# Designing a nanobody against a PqqD family chaperone: a substitution-by-substitution answer

The surface in question is a patch built mostly from helices, with a strand alongside. It mixes greasy side chains with charged ones, so a binder has to satisfy both. The target is a PqqD family peptide modification chaperone from an Actinomycetes bacterium, and the binder is a nanobody, a single antibody domain that makes contact mainly through three loops (CDR1, CDR2 and CDR3). All structures and binding outcomes below came from computational prediction, not from laboratory measurement.

Target sequence: MNTWKADDIPAASRQAAVAGEYGRYALLNLGDLAAPPLILRDTAGQLWELIDGRRTVSELVGVVADLFGVEAEDVEGRVVEFLGELEALGLVSAA

Starting nanobody sequence: QVQLAESGGGLVQPGGSLRLSCSASGGFEDFDFLGWYRQAPGKQRELVASIIDLLRPITNYADSVKGRFTISRDNVEKRVYLEMNNLKPEDTAVYYCNAKSFRANYWGQGTQVTVSS

In silico complex, binder last:
């Protein structure tokens, strides 16, 4: 899927192995073990914690907007791109 | 504590160019969000250009400035730039540099850009 929509609910892929805590994570796609682990820190790490199969894209956008003190429209595109990047790496899918 | 300082503002004729610069003593590598805002008299402050670094840094622009403005970051020089081309009277504003992480939000004092014939 090329574009995540506001009502979609992202979740960690069944193939994703995760190590870490408190906004610092190493992620590995078990379906592609030749790829290096992805390291998420800072806001990206905090976003990963919220990708729990219970929050919509719209809710994730709202959290990022609040963190940066900006309007949702200012960050919506970047959050959607982030989810698309994780999906392309096999780390996130729709719940 | 981080102190941001803007420079490069001034008076320019329509169609002209300016390059704004923002410096920080510790550099910009620790921030997830780098932005240029502007505020014209009697108007709300608006985000003009941003670099948002989640997996990788990606730039975004307000529709009113796309194709004319370019934001960039130079980690060696510890600066963020806003290159403004084909300036219009509507671009007249105080421009502010902003750097954010989930733990911190810093603003510069602003630099005046005036586009007038």
């Amino acid at each position: 899927m090329n574009t995540w929509k506001a009502d979609d609910i992202p979740a960690a892929s069944r193939q994703a192995a995760v190590a870490g805590e408190y906004g610092r994570y190493a992620l590995l796609n078990l379906g592609d073990l030749a790829a290096p682990p992805l390291i998420l820190r800072d806001t990206a790490g905090q976003l990963w914690e919220l990708i729990d199969g219970r929050r919509t894209v719209s809710e994730l956008v709202g959290v990022v907007a609040d963190l940066f003190g900006v309007e949702a429209e200012d960050v919506e595109g970047r959050v959607v791109e982030f989810l698309g990047e994780l999906e392309a790496l096999g780390l996130v899918s729709a719940a | 504590q981080v102190q941001l300082a803007e420079s490069g503002g001034g008076l320019v004729q329509p169609g002209g160019s300016l390059r704004l610069s923002c410096s920080a003593s510790g550099g910009f590598e620790d921030f997830d969000f780098l932005g240029w805002y502007r505020q014209a008299p009697g108007k709300q402050r608006e985000l003009v250009a941003s670099i948002i670094d989640l997996l990788r840094p990606i730039t975004n622009y307000a529709d009113s400035v796309k194709g004319r403005f370019t934001i960039s970051r130079d980690n060696v020089e510890k600066r963020v730039y806003l290159e403004m081309n084909n300036l219009k009277p509507e671009d007249t504003a105080v421009y502010y540099c902003n750097a954010k992480s989930f733990r911190a939000n810093y603003w510069g004092q602003g630099t005046q850009v005036t586009v007038s014939s």

Residues are numbered sequentially along each chain, not by an antibody scheme.

In the starting model, CDR2 supplied much of the contact. Binder Leu54 and Leu55 lay against target residues including Ala44, Leu38 and Phe82, while binder Arg56 formed a salt bridge with target Glu85. From CDR1, binder Phe33 packed on target Phe68 and Val70. From CDR3, binder Lys100 and Phe102 reached target Phe68, Asp42 and Gln46. Each design below is compared with the parent, meaning the best design up to that point.

## 1. Asp32→Asn with Ile52→Val

Binder Asp32, in CDR1, hydrogen-bonded to target Thr43 and packed on Thr43 and Phe68, although it also sat near the like-charged Asp42. Ile52, in CDR2, packed on target Arg78 and hydrogen-bonded to it through its backbone. Asn removes a charge; Val trims a hydrophobic side chain.

The pair was predicted to bind far worse, and the parent was kept. The model did not settle on a reliable docked arrangement, so there are no new contacts to interpret and no way to divide the blame.

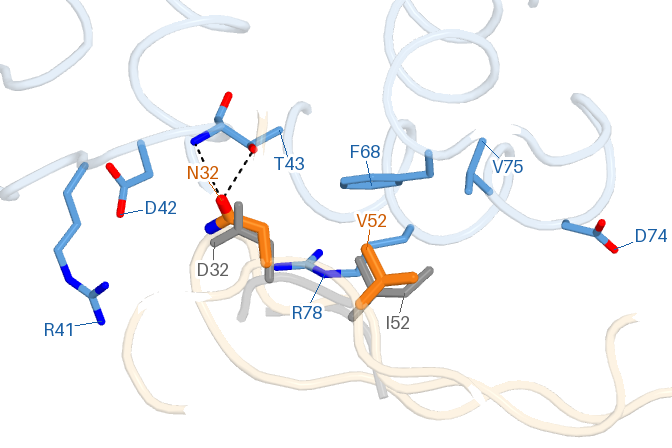
Close-up of Asp32→Asn and Ile52→Val near target Asp42, Thr43, Phe68 and Arg78, with the old side chains gray, the new ones orange and the target's residues blue. Here and below, any dashes link polar atoms that lie close in one sampled model; the text goes by what most predictions agree on, which may be fewer bonds.

## 2. Phe33→Ile

Binder Phe33 packed on target Phe68 and Val70. This substitution kept the position hydrophobic but replaced the aromatic ring with a smaller, branched side chain.

Predicted binding was greatly reduced, and the parent stayed in place. Again no trustworthy pose emerged. Since this was a single change, the loss belongs to it, and the missing aromatic ring is a plausible reason.

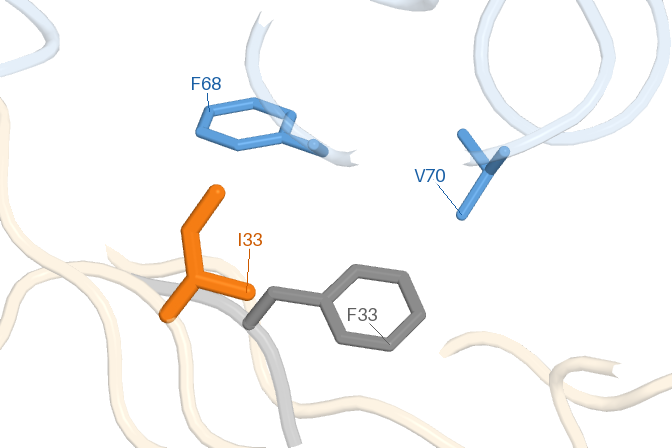
Close-up of Phe33→Ile with target Phe68 and Val70.

## 3. Phe33→Leu with Arg56→Asp

Here Phe33 was exchanged for another aliphatic residue, while binder Arg56 in CDR2 had its charge reversed. Arg56 made a salt bridge with target Glu85 and a backbone hydrogen bond to target Arg78.

The design ranked far worse than the parent, which was retained. The docked arrangement was too uncertain to read. An acidic residue facing Glu85 would be expected to repel it, but the change at Phe33 may have contributed just as much.

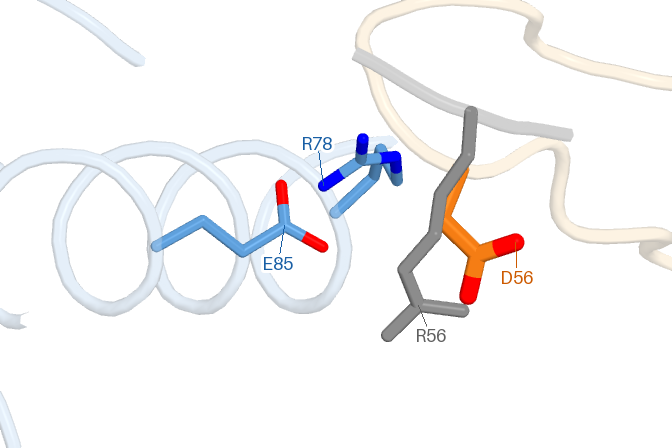
Close-up of Arg56→Asp with target Arg78 and Glu85.

## 4. Leu54→Ile

Binder Leu54, in CDR2, packed on target Thr43, Ala44, Arg78 and Phe82. Ile has the same size and greasiness but a different branching pattern.

The predicted effect was negative, and the parent was unchanged. Ile54 kept all those contacts and added target Leu47. Elsewhere, though, binder Ile52 lost its backbone hydrogen bond to Arg78, and Phe102 no longer packed on Asp42. Those losses may explain the result better than anything at position 54 itself.

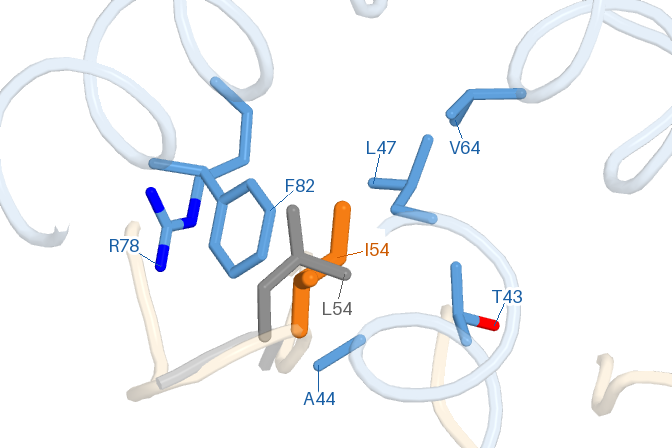
Close-up of Leu54→Ile with target Thr43, Ala44, Leu47, Arg78 and Phe82.

## 5. Ile58→Thr with Phe102→Leu

Binder Ile58, near the end of CDR2, packed on target Arg78. Phe102, in CDR3, packed on target Asp42 and Gln46. One substitution introduced a hydroxyl group; the other replaced an aromatic ring with a smaller aliphatic side chain.

Predicted binding improved, and this design became the new parent. Thr58 still packed on Arg78 and now hydrogen-bonded to it as well. Leu102 packed on Asp42, Thr43 and Leu67. These gains probably outweighed the loss of Ile52's backbone hydrogen bond to Arg78, but the two substitutions were not separated.

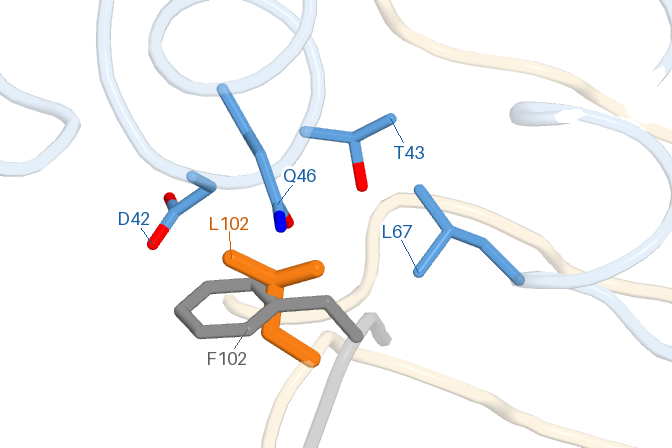
Close-up of Phe102→Leu with target Asp42, Thr43, Gln46 and Leu67.

## 6. Arg56→Lys with Arg103→Leu

In the new parent, binder Arg56 formed salt bridges with both target Glu81 and Glu85, plus its backbone hydrogen bond to Arg78. Binder Arg103, in CDR3, made only marginal contact with target Asp42. Lys preserves positive charge; Leu removes it.

This one was predicted to bind worse and was not carried forward. Lys56 reproduced every listed contact of Arg56, while Leu103 had no lasting contact with the target. Losing a positive charge near Asp42 is a possible cause, though the pairing leaves that open.

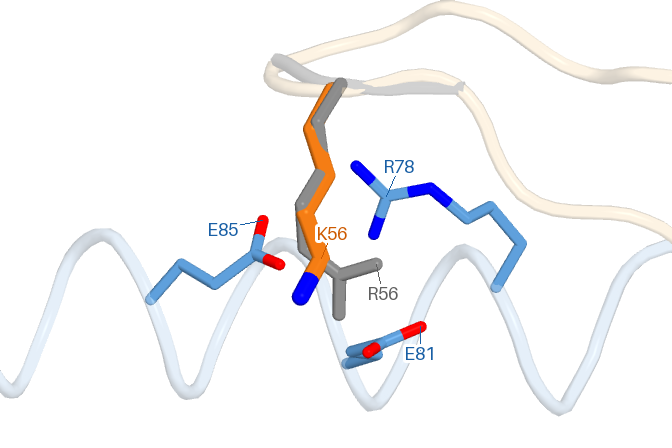
Close-up of Arg56→Lys with target Arg78, Glu81 and Glu85.

## 7. Phe33→Leu with Leu55→Ile

Phe33→Leu returned, now on the improved parent and beside a subtle change in CDR2. Binder Leu55 packed on target Leu38, Phe82 and Glu85, and Phe33 still covered Phe68 and Val70.

The result ranked far worse, so the parent held. Ile55 kept its contacts and added Leu86, whereas Leu33 kept Phe68 but lost Val70. The smaller, non-aromatic residue at position 33 is the likelier weakness, although Ile55 cannot be cleared.

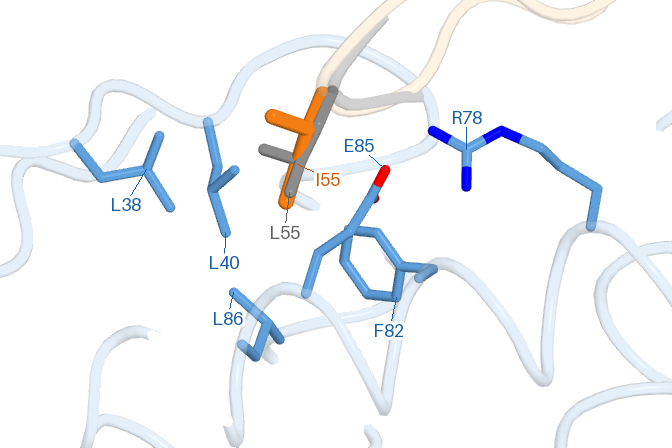
Close-up of Leu55→Ile with target Leu38, Phe82, Glu85 and Leu86.

## 8. Leu54→Trp

Binder Leu54 was still packing on target Thr43, Ala44, Arg78 and Phe82. Trp offers a much larger aromatic surface, along with a polar ring NH.

The predicted effect was positive, and Trp54 joined the parent. It packed on Ala44, Leu47, Val64, Phe68, Arg78, Val79 and Phe82, and hydrogen-bonded to Thr43. Its backbone also hydrogen-bonded to Arg78. Broader hydrophobic contact is the likely benefit.

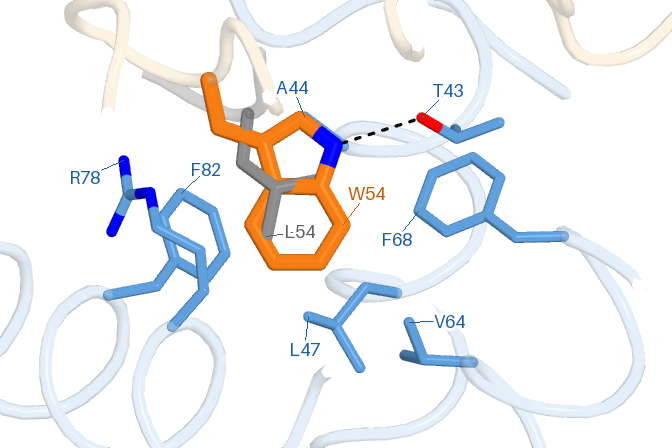
Close-up of Leu54→Trp with target Thr43, Ala44, Leu47, Val64, Phe68, Arg78 and Phe82.

## 9. Arg103→Gln

Binder Arg103 only grazed target Tyr22 and Asp42. Gln is polar but carries no charge.

Even so, predicted binding fell sharply, and the parent was kept. Gln103 held no stable contact. Phe33 lost Val70, framework residue Leu47 lost target Asp74, and Leu102 lost its backbone hydrogen bond to Asp42; a new bond from binder Tyr37 to the backbone of Phe68 did not compensate. Removing positive charge near Asp42 may matter, but such slight direct contact does not fully explain so large a drop.

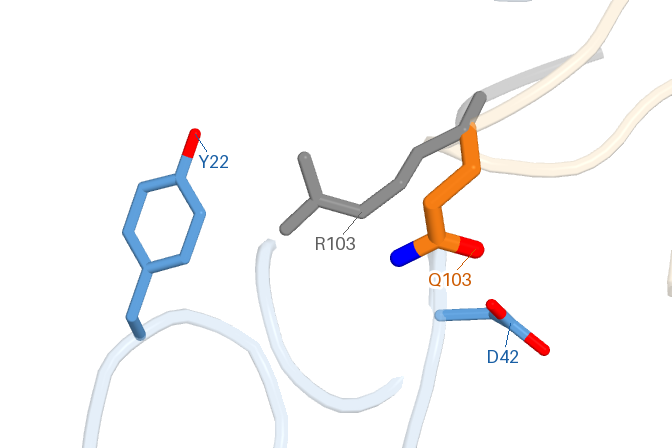
Close-up of Arg103→Gln with target Tyr22 and Asp42.

## 10. Leu102→Lys

Binder Leu102 now packed on target Tyr22, Asp42, Thr43 and Gln46, with a backbone hydrogen bond to Asp42. Lys is longer and positively charged.

The design ranked worse, leaving the parent as it was. Lys102 gained a hydrogen bond to the backbone of Tyr22 and kept its own backbone bond to Asp42, but it no longer packed on Tyr22 or Thr43. The position probably benefits more from a nonpolar side chain than from added charge.

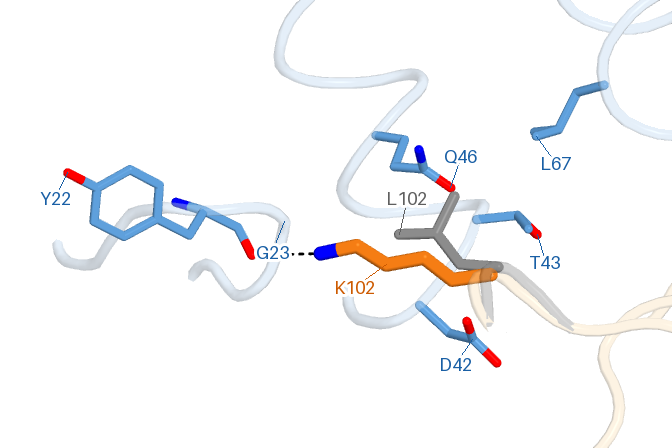
Close-up of Leu102→Lys with target Tyr22, Asp42, Thr43 and Gln46.

## 11. Ile52→Gln

Binder Ile52 packed on target Phe68 and Arg78. Gln is similar in reach but polar.

Predicted binding was much reduced, and the substitution was dropped. Gln52 hydrogen-bonded to the backbone of Asp74, and its own backbone bonded to Arg78, yet contact with Phe68 disappeared. Asp32 also stopped packing on Asp42 and Thr43, and Trp54 lost its hydrogen bond to Thr43. A polar side chain appears to be a poor replacement beside Phe68.

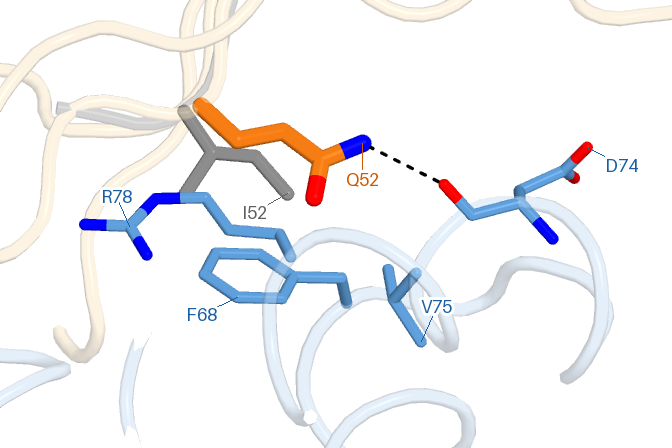
Close-up of Ile52→Gln with target Phe68, Asp74, Val75 and Arg78.

## 12. Trp54→Leu with Leu102→His

This pair restored the original Leu at position 54 and placed a polar aromatic residue at position 102. The parent's Trp54 spanned target residues from Ala44 to Phe82, while Leu102 covered Tyr22, Asp42, Thr43 and Gln46.

It was predicted to bind far worse, and the parent remained. Leu54 returned to its smaller contact set, His102 touched only Gln46, and Ile52 lost Phe68. Reduced hydrophobic contact at both positions fits the outcome, without showing which mattered more.

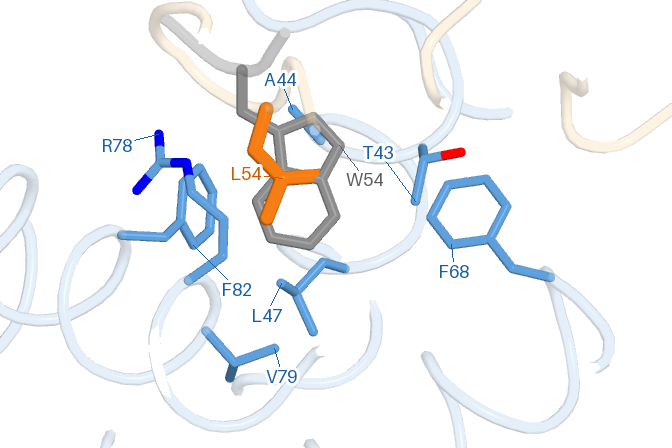
Close-up of Trp54→Leu with target Thr43, Ala44, Leu47, Phe68, Arg78, Val79 and Phe82.

## 13. Ile52→Tyr with Leu55→Trp

Two aliphatic CDR2 residues became large aromatics. Ile52 had packed on target Phe68 and Arg78, and Leu55 on Leu38, Phe82 and Glu85.

The predicted effect was strongly negative; the parent was retained. Tyr52 kept only Arg78. Trp55 gained several contacts, including a hydrogen bond to Glu85, but lost Leu38. Binder Asp53 even formed a salt bridge with target Arg41, while Asp32 and Phe33 lost packing. The added bulk may have disturbed neighboring contacts, with the two changes inseparable.

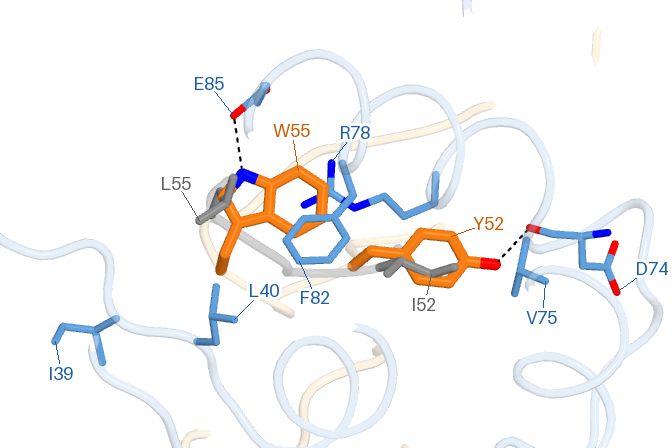
Close-up of Leu55→Trp and Ile52→Tyr with target Leu40, Asp74, Arg78, Phe82 and Glu85.

## 14. Ser101→Asp with Arg103→Tyr

Both changes were in CDR3, where binder Ser101 and Arg103 made only faint contact with the target near Asp42. Together they added a negative charge and removed a positive one.

The design ranked far below the parent, which stayed. Asp101 sat near the like-charged Asp42, Tyr103 found no steady partner, and Phe33 lost Val70 even as binder Tyr37 gained it. Unfavorable charge near Asp42 is a reasonable inference for the pair.

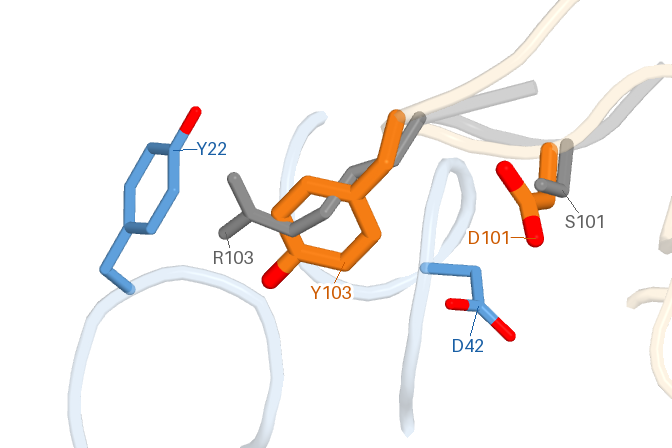
Close-up of Ser101→Asp and Arg103→Tyr with target Tyr22 and Asp42.

## 15. Glu29→Asp with Leu55→Asn

Binder Glu29, in CDR1, lightly touched target Arg41; Asp keeps its charge on a shorter side chain. Leu55, packed on Leu38, Phe82 and Glu85, became polar.

Predicted binding was reduced, and neither substitution was adopted. Asn55 retained Leu38 and Phe82 and hydrogen-bonded to Arg78 and Glu85. Asp29, however, lost steady contact, and Phe33 lost Val70. The shorter acid may have been the problem, but this pair alone cannot establish that.

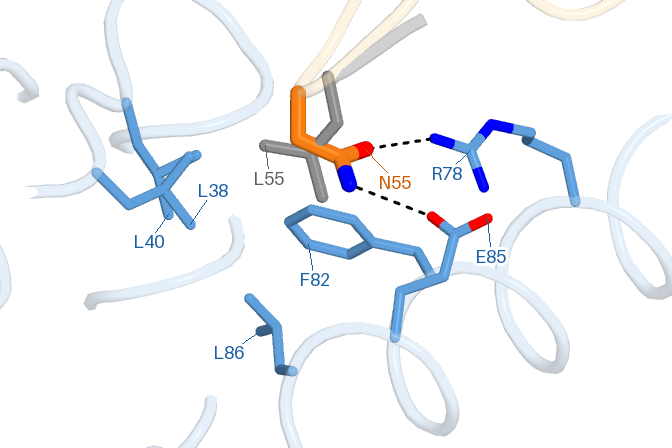
Close-up of Leu55→Asn with target Leu38, Arg78, Phe82 and Glu85.

## 16. Phe33→Met

Binder Phe33 was again packing on target Phe68 and Val70. Met is flexible and hydrophobic, but not aromatic.

The design was predicted to bind far worse, so Phe33 stayed. Met33 kept Phe68 but lost Val70; nearby, Asp32 lost packing on Asp42 and Thr43, and Ile52 lost Phe68. Hydrophobicity alone seems insufficient here, which points toward the aromatic ring.

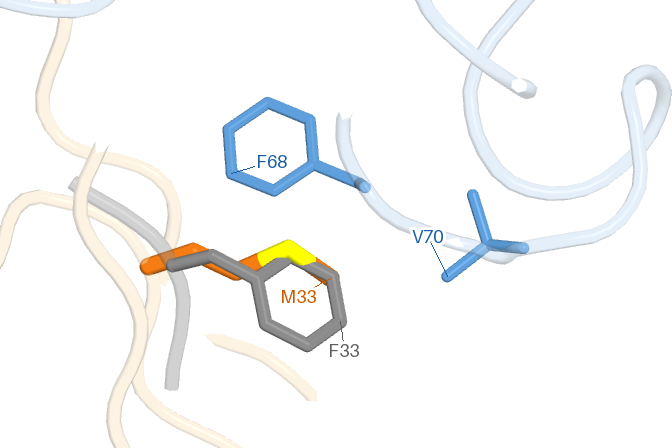
Close-up of Phe33→Met with target Phe68 and Val70.

## 17. Leu55→Asn with Thr58→Val

Asn55 was tried again, this time without the change at Glu29. Leu55 still packed on Leu38, Phe82 and Glu85, while Thr58 packed on and hydrogen-bonded to Arg78.

This combination ranked better and became the parent. Asn55 kept Leu38 and Phe82 and hydrogen-bonded to Arg78 and Glu85. Val58 gave up Thr's hydrogen bond but packed on both Arg78 and Glu81, and Ile52 regained its backbone bond to Arg78. Asn's polarity plausibly suits the charged pair, though credit must be shared.

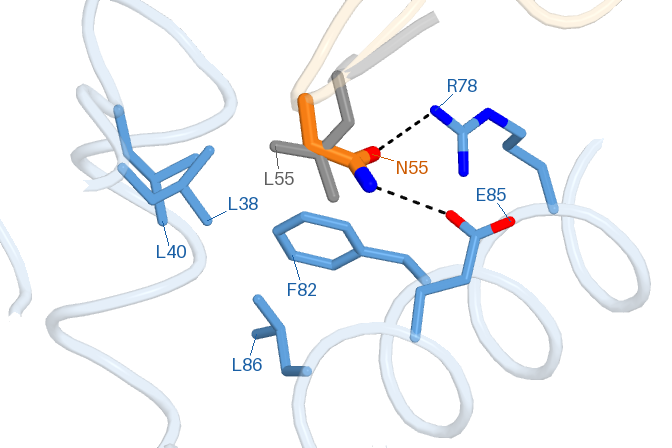
Close-up of Leu55→Asn with target Leu38, Arg78, Phe82 and Glu85.

## 18. Phe33→Ser with Val58→Ile

Ser replaced the aromatic Phe33 with a small polar residue, while Ile enlarged Val58, which packed on Arg78 and Glu81.

Predicted binding was far worse, and the parent was left intact. No dependable pose was obtained. Losing the large hydrophobic ring at position 33 is a likely contributor; the effect of Ile58 remains unknown.

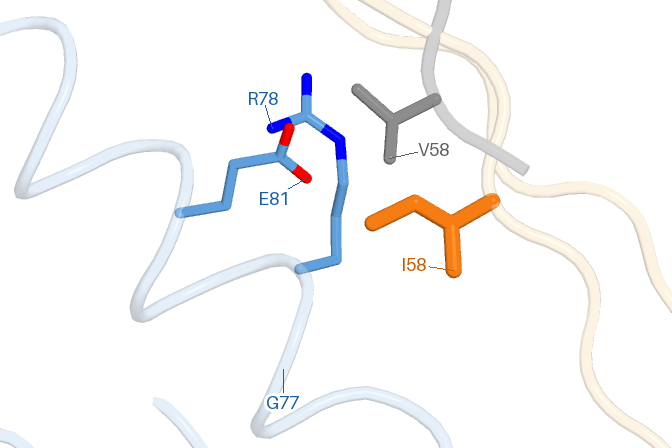
Close-up of Val58→Ile with target Arg78 and Glu81.

## The best design

The design from section 17 finished as the overall best. It carried Leu54→Trp, Leu55→Asn, Ile58→Val and Phe102→Leu, and was predicted to bind far better than the starting nanobody, with a confidently modelled interface.

Final nanobody sequence: QVQLAESGGGLVQPGGSLRLSCSASGGFEDFDFLGWYRQAPGKQRELVASIIDWNRPVTNYADSVKGRFTISRDNVEKRVYLEMNNLKPEDTAVYYCNAKSLRANYWGQGTQVTVSS

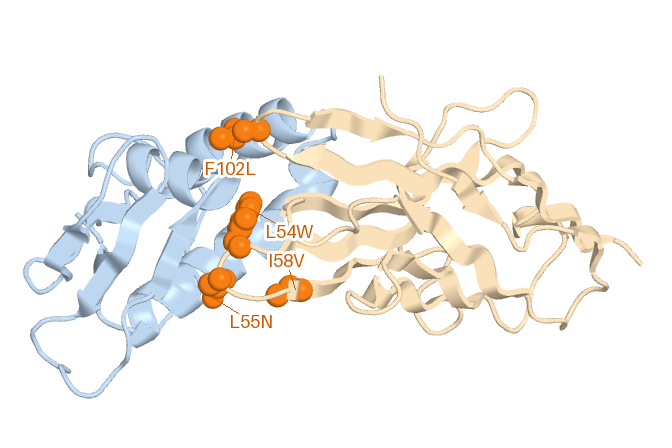
The whole final complex, with the target in pale blue, the binder in pale orange and the side chains that differ from the start as orange spheres.

## What this target wants from a binder

The predictions favored an aromatic anchor at binder position 33, set against target Phe68 and Val70. Ile and Met each failed there alone, and Leu and Ser failed in combinations. Position 54 favored Trp, whose broad surface covered the patch from Ala44 to Phe82; Ile was worse, and returning to Leu alongside another change was much worse. Position 52 favored Ile, since Gln was strongly unfavorable by itself, while the evidence against Val and Tyr came from pairs.

Around target Arg78, Glu81 and Glu85, the predictions favored a mixed approach: positive charge at position 56, Asn at 55 and a compact side chain such as Val at 58. The evidence for 55 and 58 came only from combinations, and Arg56 was never tested against Lys in isolation.

Near target Asp42, a nonpolar Leu at position 102 was favored over Lys, and Arg103 was worth keeping despite its faint contact. Avoid adding negative charge there, trading Phe33 for an aliphatic residue, or judging a substitution only by the contacts it gains: several designs gained some and still ranked worse.